Substitutions in a nanobody designed against ribosomal protein bL9

The starting design is a 119-residue nanobody (VHH) that sits against large ribosomal subunit protein bL9 of Deinococcus radiodurans, mainly through CDR2 and CDR3. All structures and binding effects described here are computed predictions, not experimental findings.

Target sequence: MQVILLEPSRLGKTGEVVSVKDGYARNWLIPQGLAVSATRTNMKTLEAQLRSIEKRQAQEKAVAEDLASRLNGVAVELSVRAGEGKIYGAVTHQDVANSLDQLGFDVDRRKIDMPKTVKEVGEYDIAYRAHPEVTIPMKLVVHAAK

Starting design: QGQLVESGGGLVQPGGSLRLSCADAGSLFSTSQNAWYRQAPGKERELVARISKSGLIEYADFVKGRFTISRDNAKSTLYLQMNSLKPEDTAMYYCARIERRGDERYDYWGQGTRVTVSA

Predicted complex (target, then binder):
Amino acid sequence: MQVILLEPSRLGKTGEVVSVKDGYARNWLIPQGLAVSATRTNMKTLEAQLRSIEKRQAQEKAVAEDLASRLNGVAVELSVRAGEGKIYGAVTHQDVANSLDQLGFDVDRRKIDMPKTVKEVGEYDIAYRAHPEVTIPMKLVVHAAK
Amino acid sequence: QGQLVESGGGLVQPGGSLRLSCADAGSLFSTSQNAWYRQAPGKERELVARISKSGLIEYADFVKGRFTISRDNAKSTLYLQMNSLKPEDTAMYYCARIERRGDERYDYWGQGTRVTVSA
């Protein structure tokens, strides 16, 4: 018989519809509250819940895509103290996030992909992972300040 | 934990209806499974109906569409609408809250409400 899982297990994840032997469902899974029967009513409830999740995820992706369109063509420019093309210290994720904040973009520094060590003036390819499906390529331009 | 308090039991004629209620003051209703069980004299406690955290419902086979479980999360109240009652439905009816903490299951029970179906 088909059941809907209420807890994660070897059979699958919560909300997954799986086929199991009738005795296992009727004598163990269902009595233990680990699953429910995949009745028409339960399937309709589950489908409505999945549609709500899909709508929320689509809205999150749309917000990330809007950010991508606004960041299109934006270069993150930092002026730092340097000698002979090398900077004192390193440009950090926080430095990039602060620069973006000054441009009006509130970002999570942990989602910025950049080289671990940026110790020289120049241009670097970086990215912002706004969403699992939306990665925004950008440029980091490090200038020498006097 | 919260206290489960059942009400709505009583004496009813065959074919009659009752609505059982269970209040769970002081607990977050939406974070647990809720159930109705029953126990007739000389028999083991048996599941009548269960509703999952997300609202998925399981009925015992003997219910055969006669009972409807529901809950009101805003009032922290579980219901059992019982229609077409039969003498074999005579039992003590218990409200339960089922919680899992890791792999362990914890059941919390009310005192029960008596349902008697007889002429």

Residues are numbered sequentially along each chain, not by an antibody scheme. In CDR2, binder L56 lies against target I4, V36, N42 and T45, while binder E58 rests on target I30 and V36 and hydrogen-bonds to S37. Binder S52 touches target L6, and binder R50 bonds to the backbone of target I30. The backbones of binder S54 and I57 bond to target Q49 and N42, respectively. In CDR1, Q33 hydrogen-bonds to the backbone of target G33. In CDR3, R100 lies along target E7 and L34 and bonds to the backbone of target Q32, and R105 bonds to the backbones of target P31 and Q32.

Mutant 1. Against the starting design, Q33N+L56S+R100Y is predicted to lose heavily on binding. The mutant has no reliable placement on the target, so its new contacts cannot be read. The substitutions shorten the side chain that reaches target G33, remove the leucine that covers target I4 and V36, and take away a positive charge beside target E7. Any of these could contribute, and none is kept.

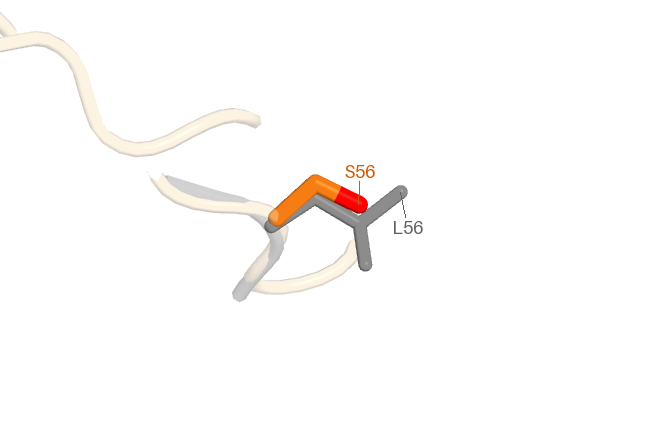
L56S, with the old binder laid onto the new pose and no target residue near enough to draw; close-ups show the old side chain in gray, the new one in orange and target residues in blue. In every panel, a dashed line is a polar contact in that particular model; the discussion ignores those that don't recur across predictions.

Mutant 2. With Q33H, predicted binding goes down. The histidine touches target L6 and hydrogen-bonds to target E7, but gives up the glutamine's contact with target G33, including the backbone bond. Binder R105 also loses its bond to target P31. The new contacts appear to be worth less than these bonds to the target backbone, and Q33 stays.

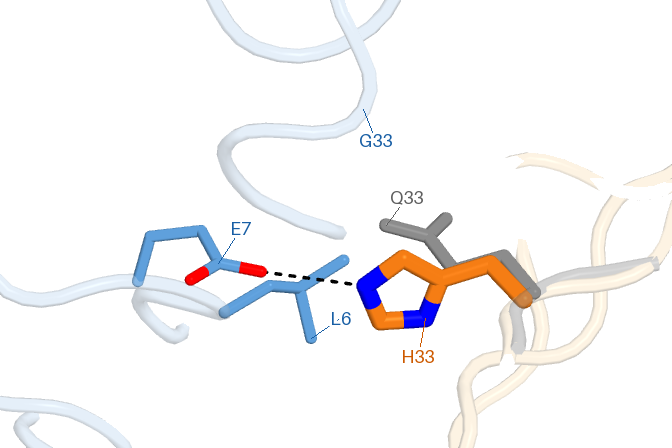
Q33H with target L6, E7 and G33.

Mutant 3. Modelled binding after L56S alone is far weaker. Leucine spans a patch formed by target I4, V36, N42 and T45, whereas the serine mutant cannot be positioned with confidence. A small polar side chain probably leaves the hydrophobic part of this patch uncovered. This substitution would be enough to account for the loss in mutant 1, although the other two there are not thereby shown to be harmless. L56 stays.

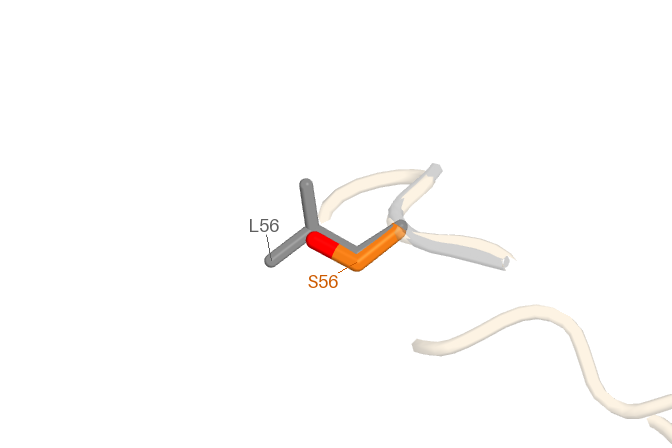
L56S, with the old binder laid onto the new pose and no target residue near enough to draw.

Mutant 4. Compared with the starting design, Q33M is computed to bind worse. Methionine is similar in length to glutamine and still touches target G33, but has no amide with which to bond to its backbone. Binder R105 also loses its bond to target P31 and its packing against target Q32. Together with Q33H, this suggests that the hydrogen bond matters more here than filling the space. Q33 is again retained.

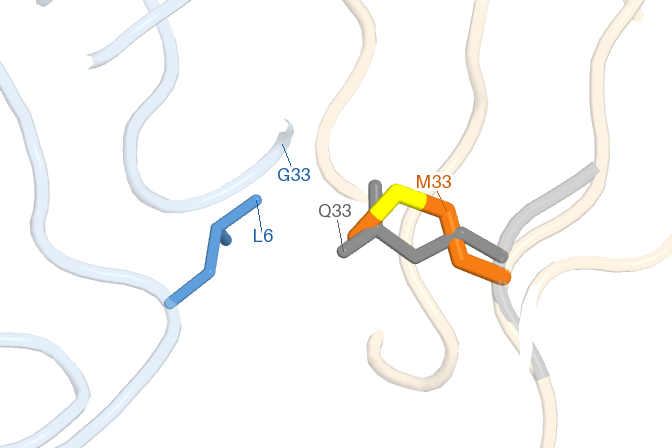
Q33M with target L6 and G33.

Mutant 5. Against the starting design, still the best design so far, R50S+L56I+R105L is expected to lose by a wide margin. No dependable bound arrangement emerges. Two arginines that bond to the backbone of target I30, P31 and Q32 are removed, and the leucine on the hydrophobic patch becomes a differently branched isomer. Their separate effects cannot be resolved, and the set is discarded.

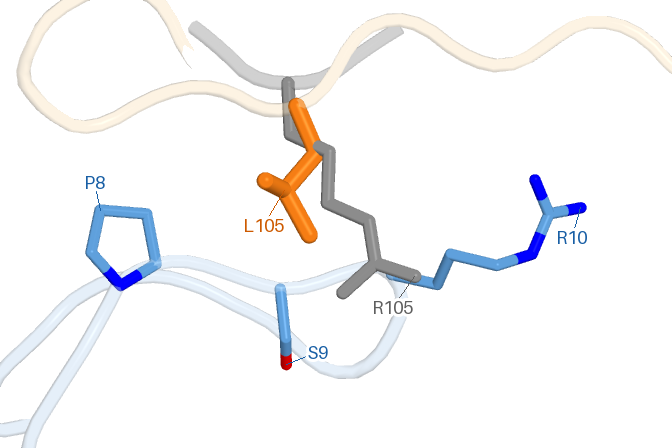
R105L with target P8, S9 and R10, the old binder laid onto the new pose.

Mutant 6. With S54L+E58D+R105A, predicted binding falls sharply. The pose is too uncertain to assign new contacts. Leucine adds bulk near target Q49, aspartate shortens the side chain that reaches target S37, and alanine cannot reproduce the arginine's bonds to target P31 and Q32. The loss belongs to the combination, which is not carried forward.

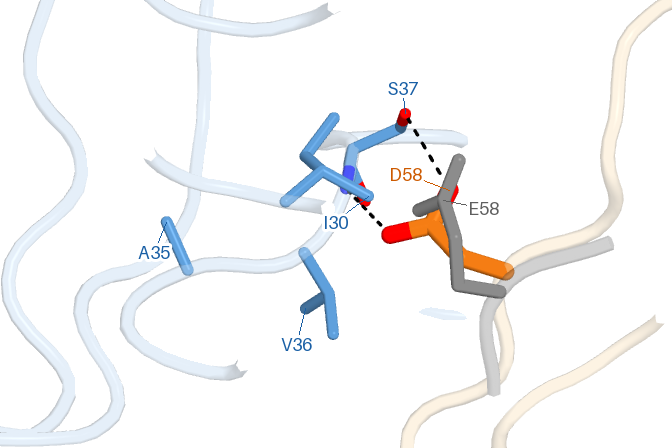
E58D with target I30, A35, V36 and S37.

Mutant 7. Computed binding after R50I is slightly stronger. The arginine's bond to the backbone of target I30 gives way to isoleucine packing against target G33. Nearby, binder Y37 gains a bond to the backbone of target P31, and binder L47 settles against target I30 and P31. In exchange, binder S54 loses its backbone bond to target Q49, and binder R100 loses its contacts with target Q32 and L34. The small gain may be the balance of this trade. R50I is carried forward.

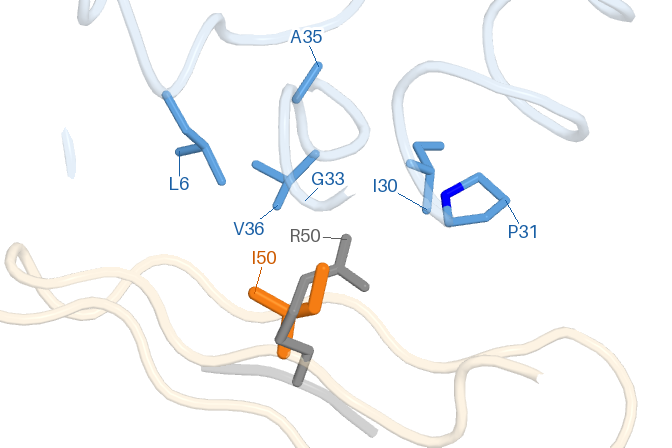
R50I with target L6, I30, P31, G33, A35 and V36.

Mutant 8. Compared with the best design so far, K53Q is predicted to bind better. Neither the lysine nor the glutamine at this CDR2 position keeps a steady contact with the target, so the contacts do not explain the gain. K53Q joins R50I in the design.

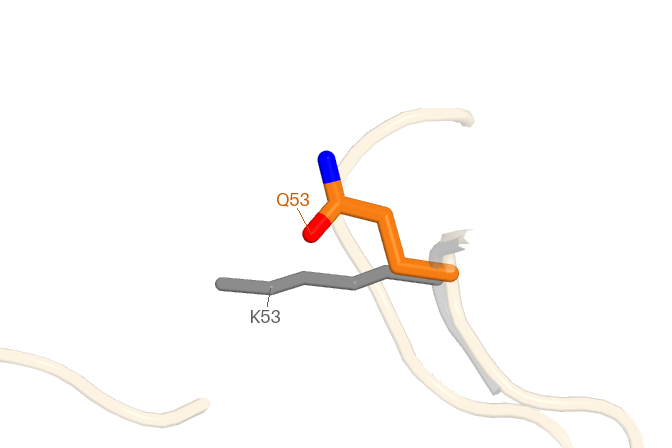
K53Q, with no target residue near enough to draw.

Mutant 9. Against the best design so far, Q33V+L56Y+I57T is expected to lose heavily. Where this mutant sits is uncertain. Valine cannot make the glutamine's bond to target G33, and tyrosine may be too large for the leucine's site, which now includes target L46. Binder I57 bonds to target N42 through its backbone, which threonine could also do, but no substitution is isolated here. All three are dropped.

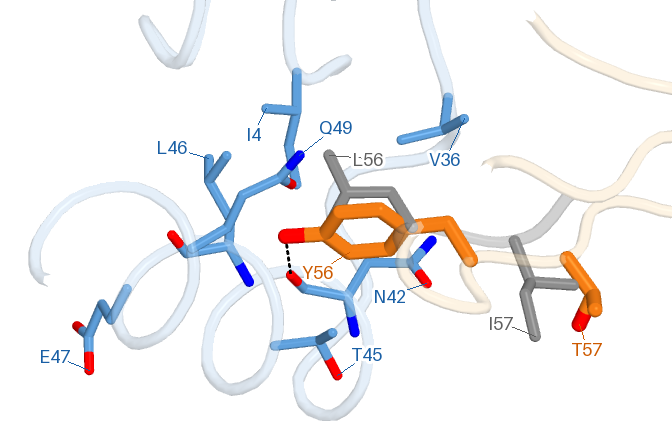
L56Y+I57T with target I4, V36, N42, T45, L46, E47 and Q49.

Mutant 10. With I50R+S54A+R100K, modelled binding goes up. Binder I50 by now only grazes target I30 and G33, while the restored arginine rests on G33 and bonds to the backbone of target P31. Binder A54 exchanges the serine's hydrogen bond to target Q49 for packing against target Q49 and I53, one helical turn apart. Binder K100 keeps the salt bridge that the arginine has formed with target E7, but not its bond to the backbone of target G33. Elsewhere, binder Q53 bonds to target R56, and binder D103 gains a salt bridge to target K111 and a hydrogen bond to target Y128, while binder L47 leaves target I30 and P31. The wider interface may explain the gain, though no single substitution can be credited. All three are kept.

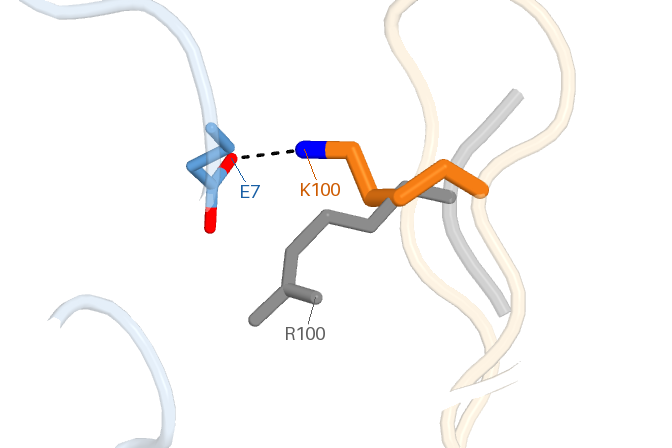
R100K with target E7, the old binder laid onto the new pose.

Mutant 11. Predicted binding after I57Q is about the same. The bond to target N42 comes from the binder backbone and survives, which probably explains the tolerance. Binder D103 gains packing against target D108 and K111, while binder Y37 loses its bond to target P31. I57 is retained.

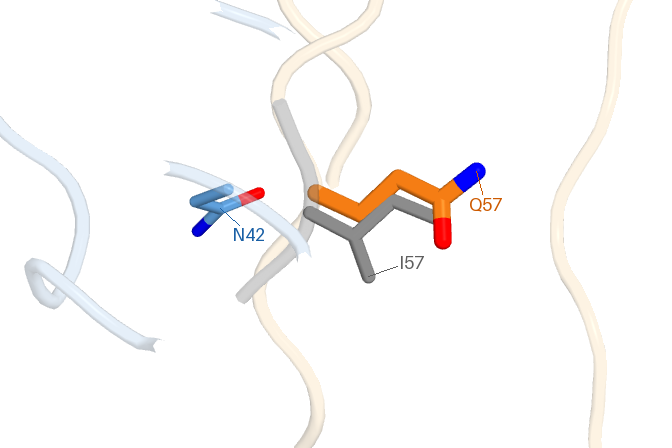
I57Q with target N42.

Mutant 12. Compared with the best design so far, E58D is computed to bind slightly worse. Aspartate keeps the contacts with target I30 and V36 and the hydrogen bonds to target S37, and also packs against S37. Binder L47 and R50 gain contacts with target I30, but binder A54 loses target I53. The shorter side chain may shift CDR2 a little to preserve its bonds. So mild an effect suggests that E58D alone does not explain mutant 6, although the background differs. E58 stays.

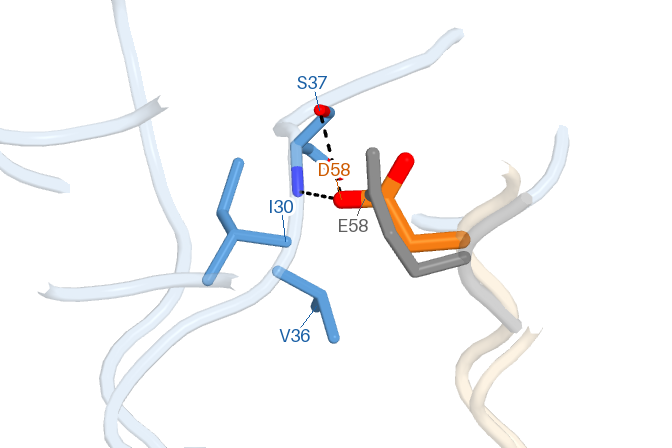
E58D with target I30, V36 and S37.

Mutant 13. Against the best design so far, S52W+K100R+R105W is predicted to lose by a large margin. No trustworthy pose is found. Tryptophan may crowd the space where the small binder S52 meets target L6, or fail to replace the bond from binder R105 to the backbone of target Q32. Earlier designs accommodate arginine at position 100, so the tryptophans are the likelier cause, but neither is tested alone. None of the three is kept.

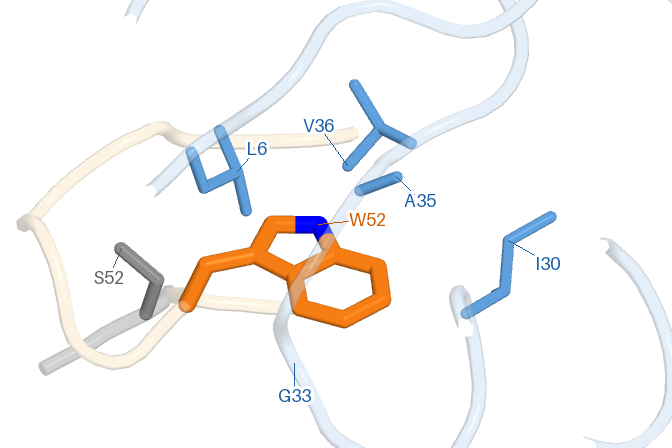
S52W with target L6, I30, G33, A35 and V36, the old binder laid onto the new pose.

Mutant 14. With G55N, expected binding stays about level. Glycine only brushes target T45, and asparagine makes similarly faint contact with target T45 and Q49, suggesting a position at the rim of the interface. Binder L47 and R50 gain contacts with target I30, and binder A54 gains a backbone bond to target Q49 while losing target I53. G55 is retained.

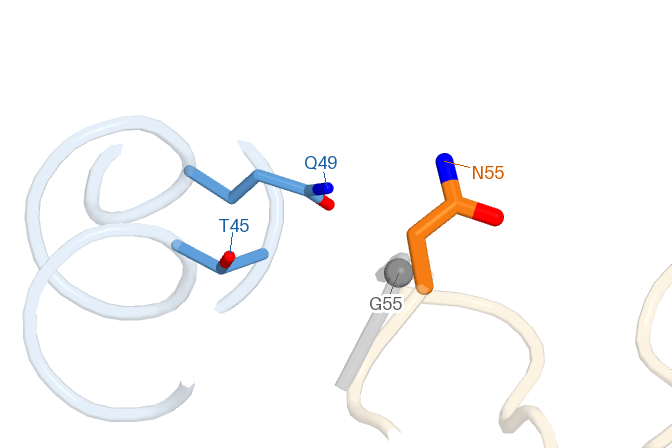
G55N with target T45 and Q49.

The best design overall is mutant 10, which differs from the start by K53Q+S54A+R100K, position 50 having returned to arginine. It is predicted to bind far better than the starting design, and its interface is modelled with moderate confidence.

Final design: QGQLVESGGGLVQPGGSLRLSCADAGSLFSTSQNAWYRQAPGKERELVARISQAGLIEYADFVKGRFTISRDNAKSTLYLQMNSLKPEDTAMYYCARIEKRGDERYDYWGQGTRVTVSA

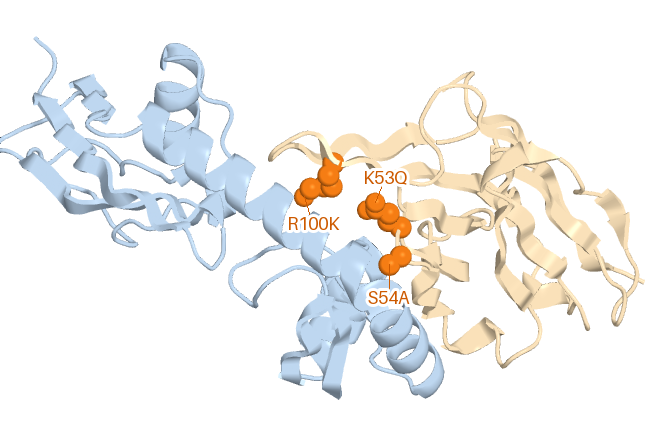
The whole final complex, with the target in pale blue, the binder in pale orange and the side chains that differ from the start as orange spheres.

Against this target, the predictions favor a CDR2 with leucine at 56 on the patch around target I4 and V36, and an acid at 58 bonding to target S37, with glutamate slightly preferred. They also favor hydrogen-bond donors facing the backbone of target P31 to G33, supplied by binder Q33, Y37, R50 and R105. The evidence is clearest for Q33, and position 50 also accepts isoleucine. Glutamine is preferred to lysine at binder position 53. The best design also places the small A54 against the target helix and pairs binder K100, D103 and D61 with target E7, K111 and R26, though these features are not tested separately. Asparagine at binder position 55 and glutamine at 57 make little difference. The predictions argue against serine at 56 and histidine or methionine at 33. On evidence from combined substitutions only, they also caution against reshaping L56, adding bulk at 52 or replacing R105.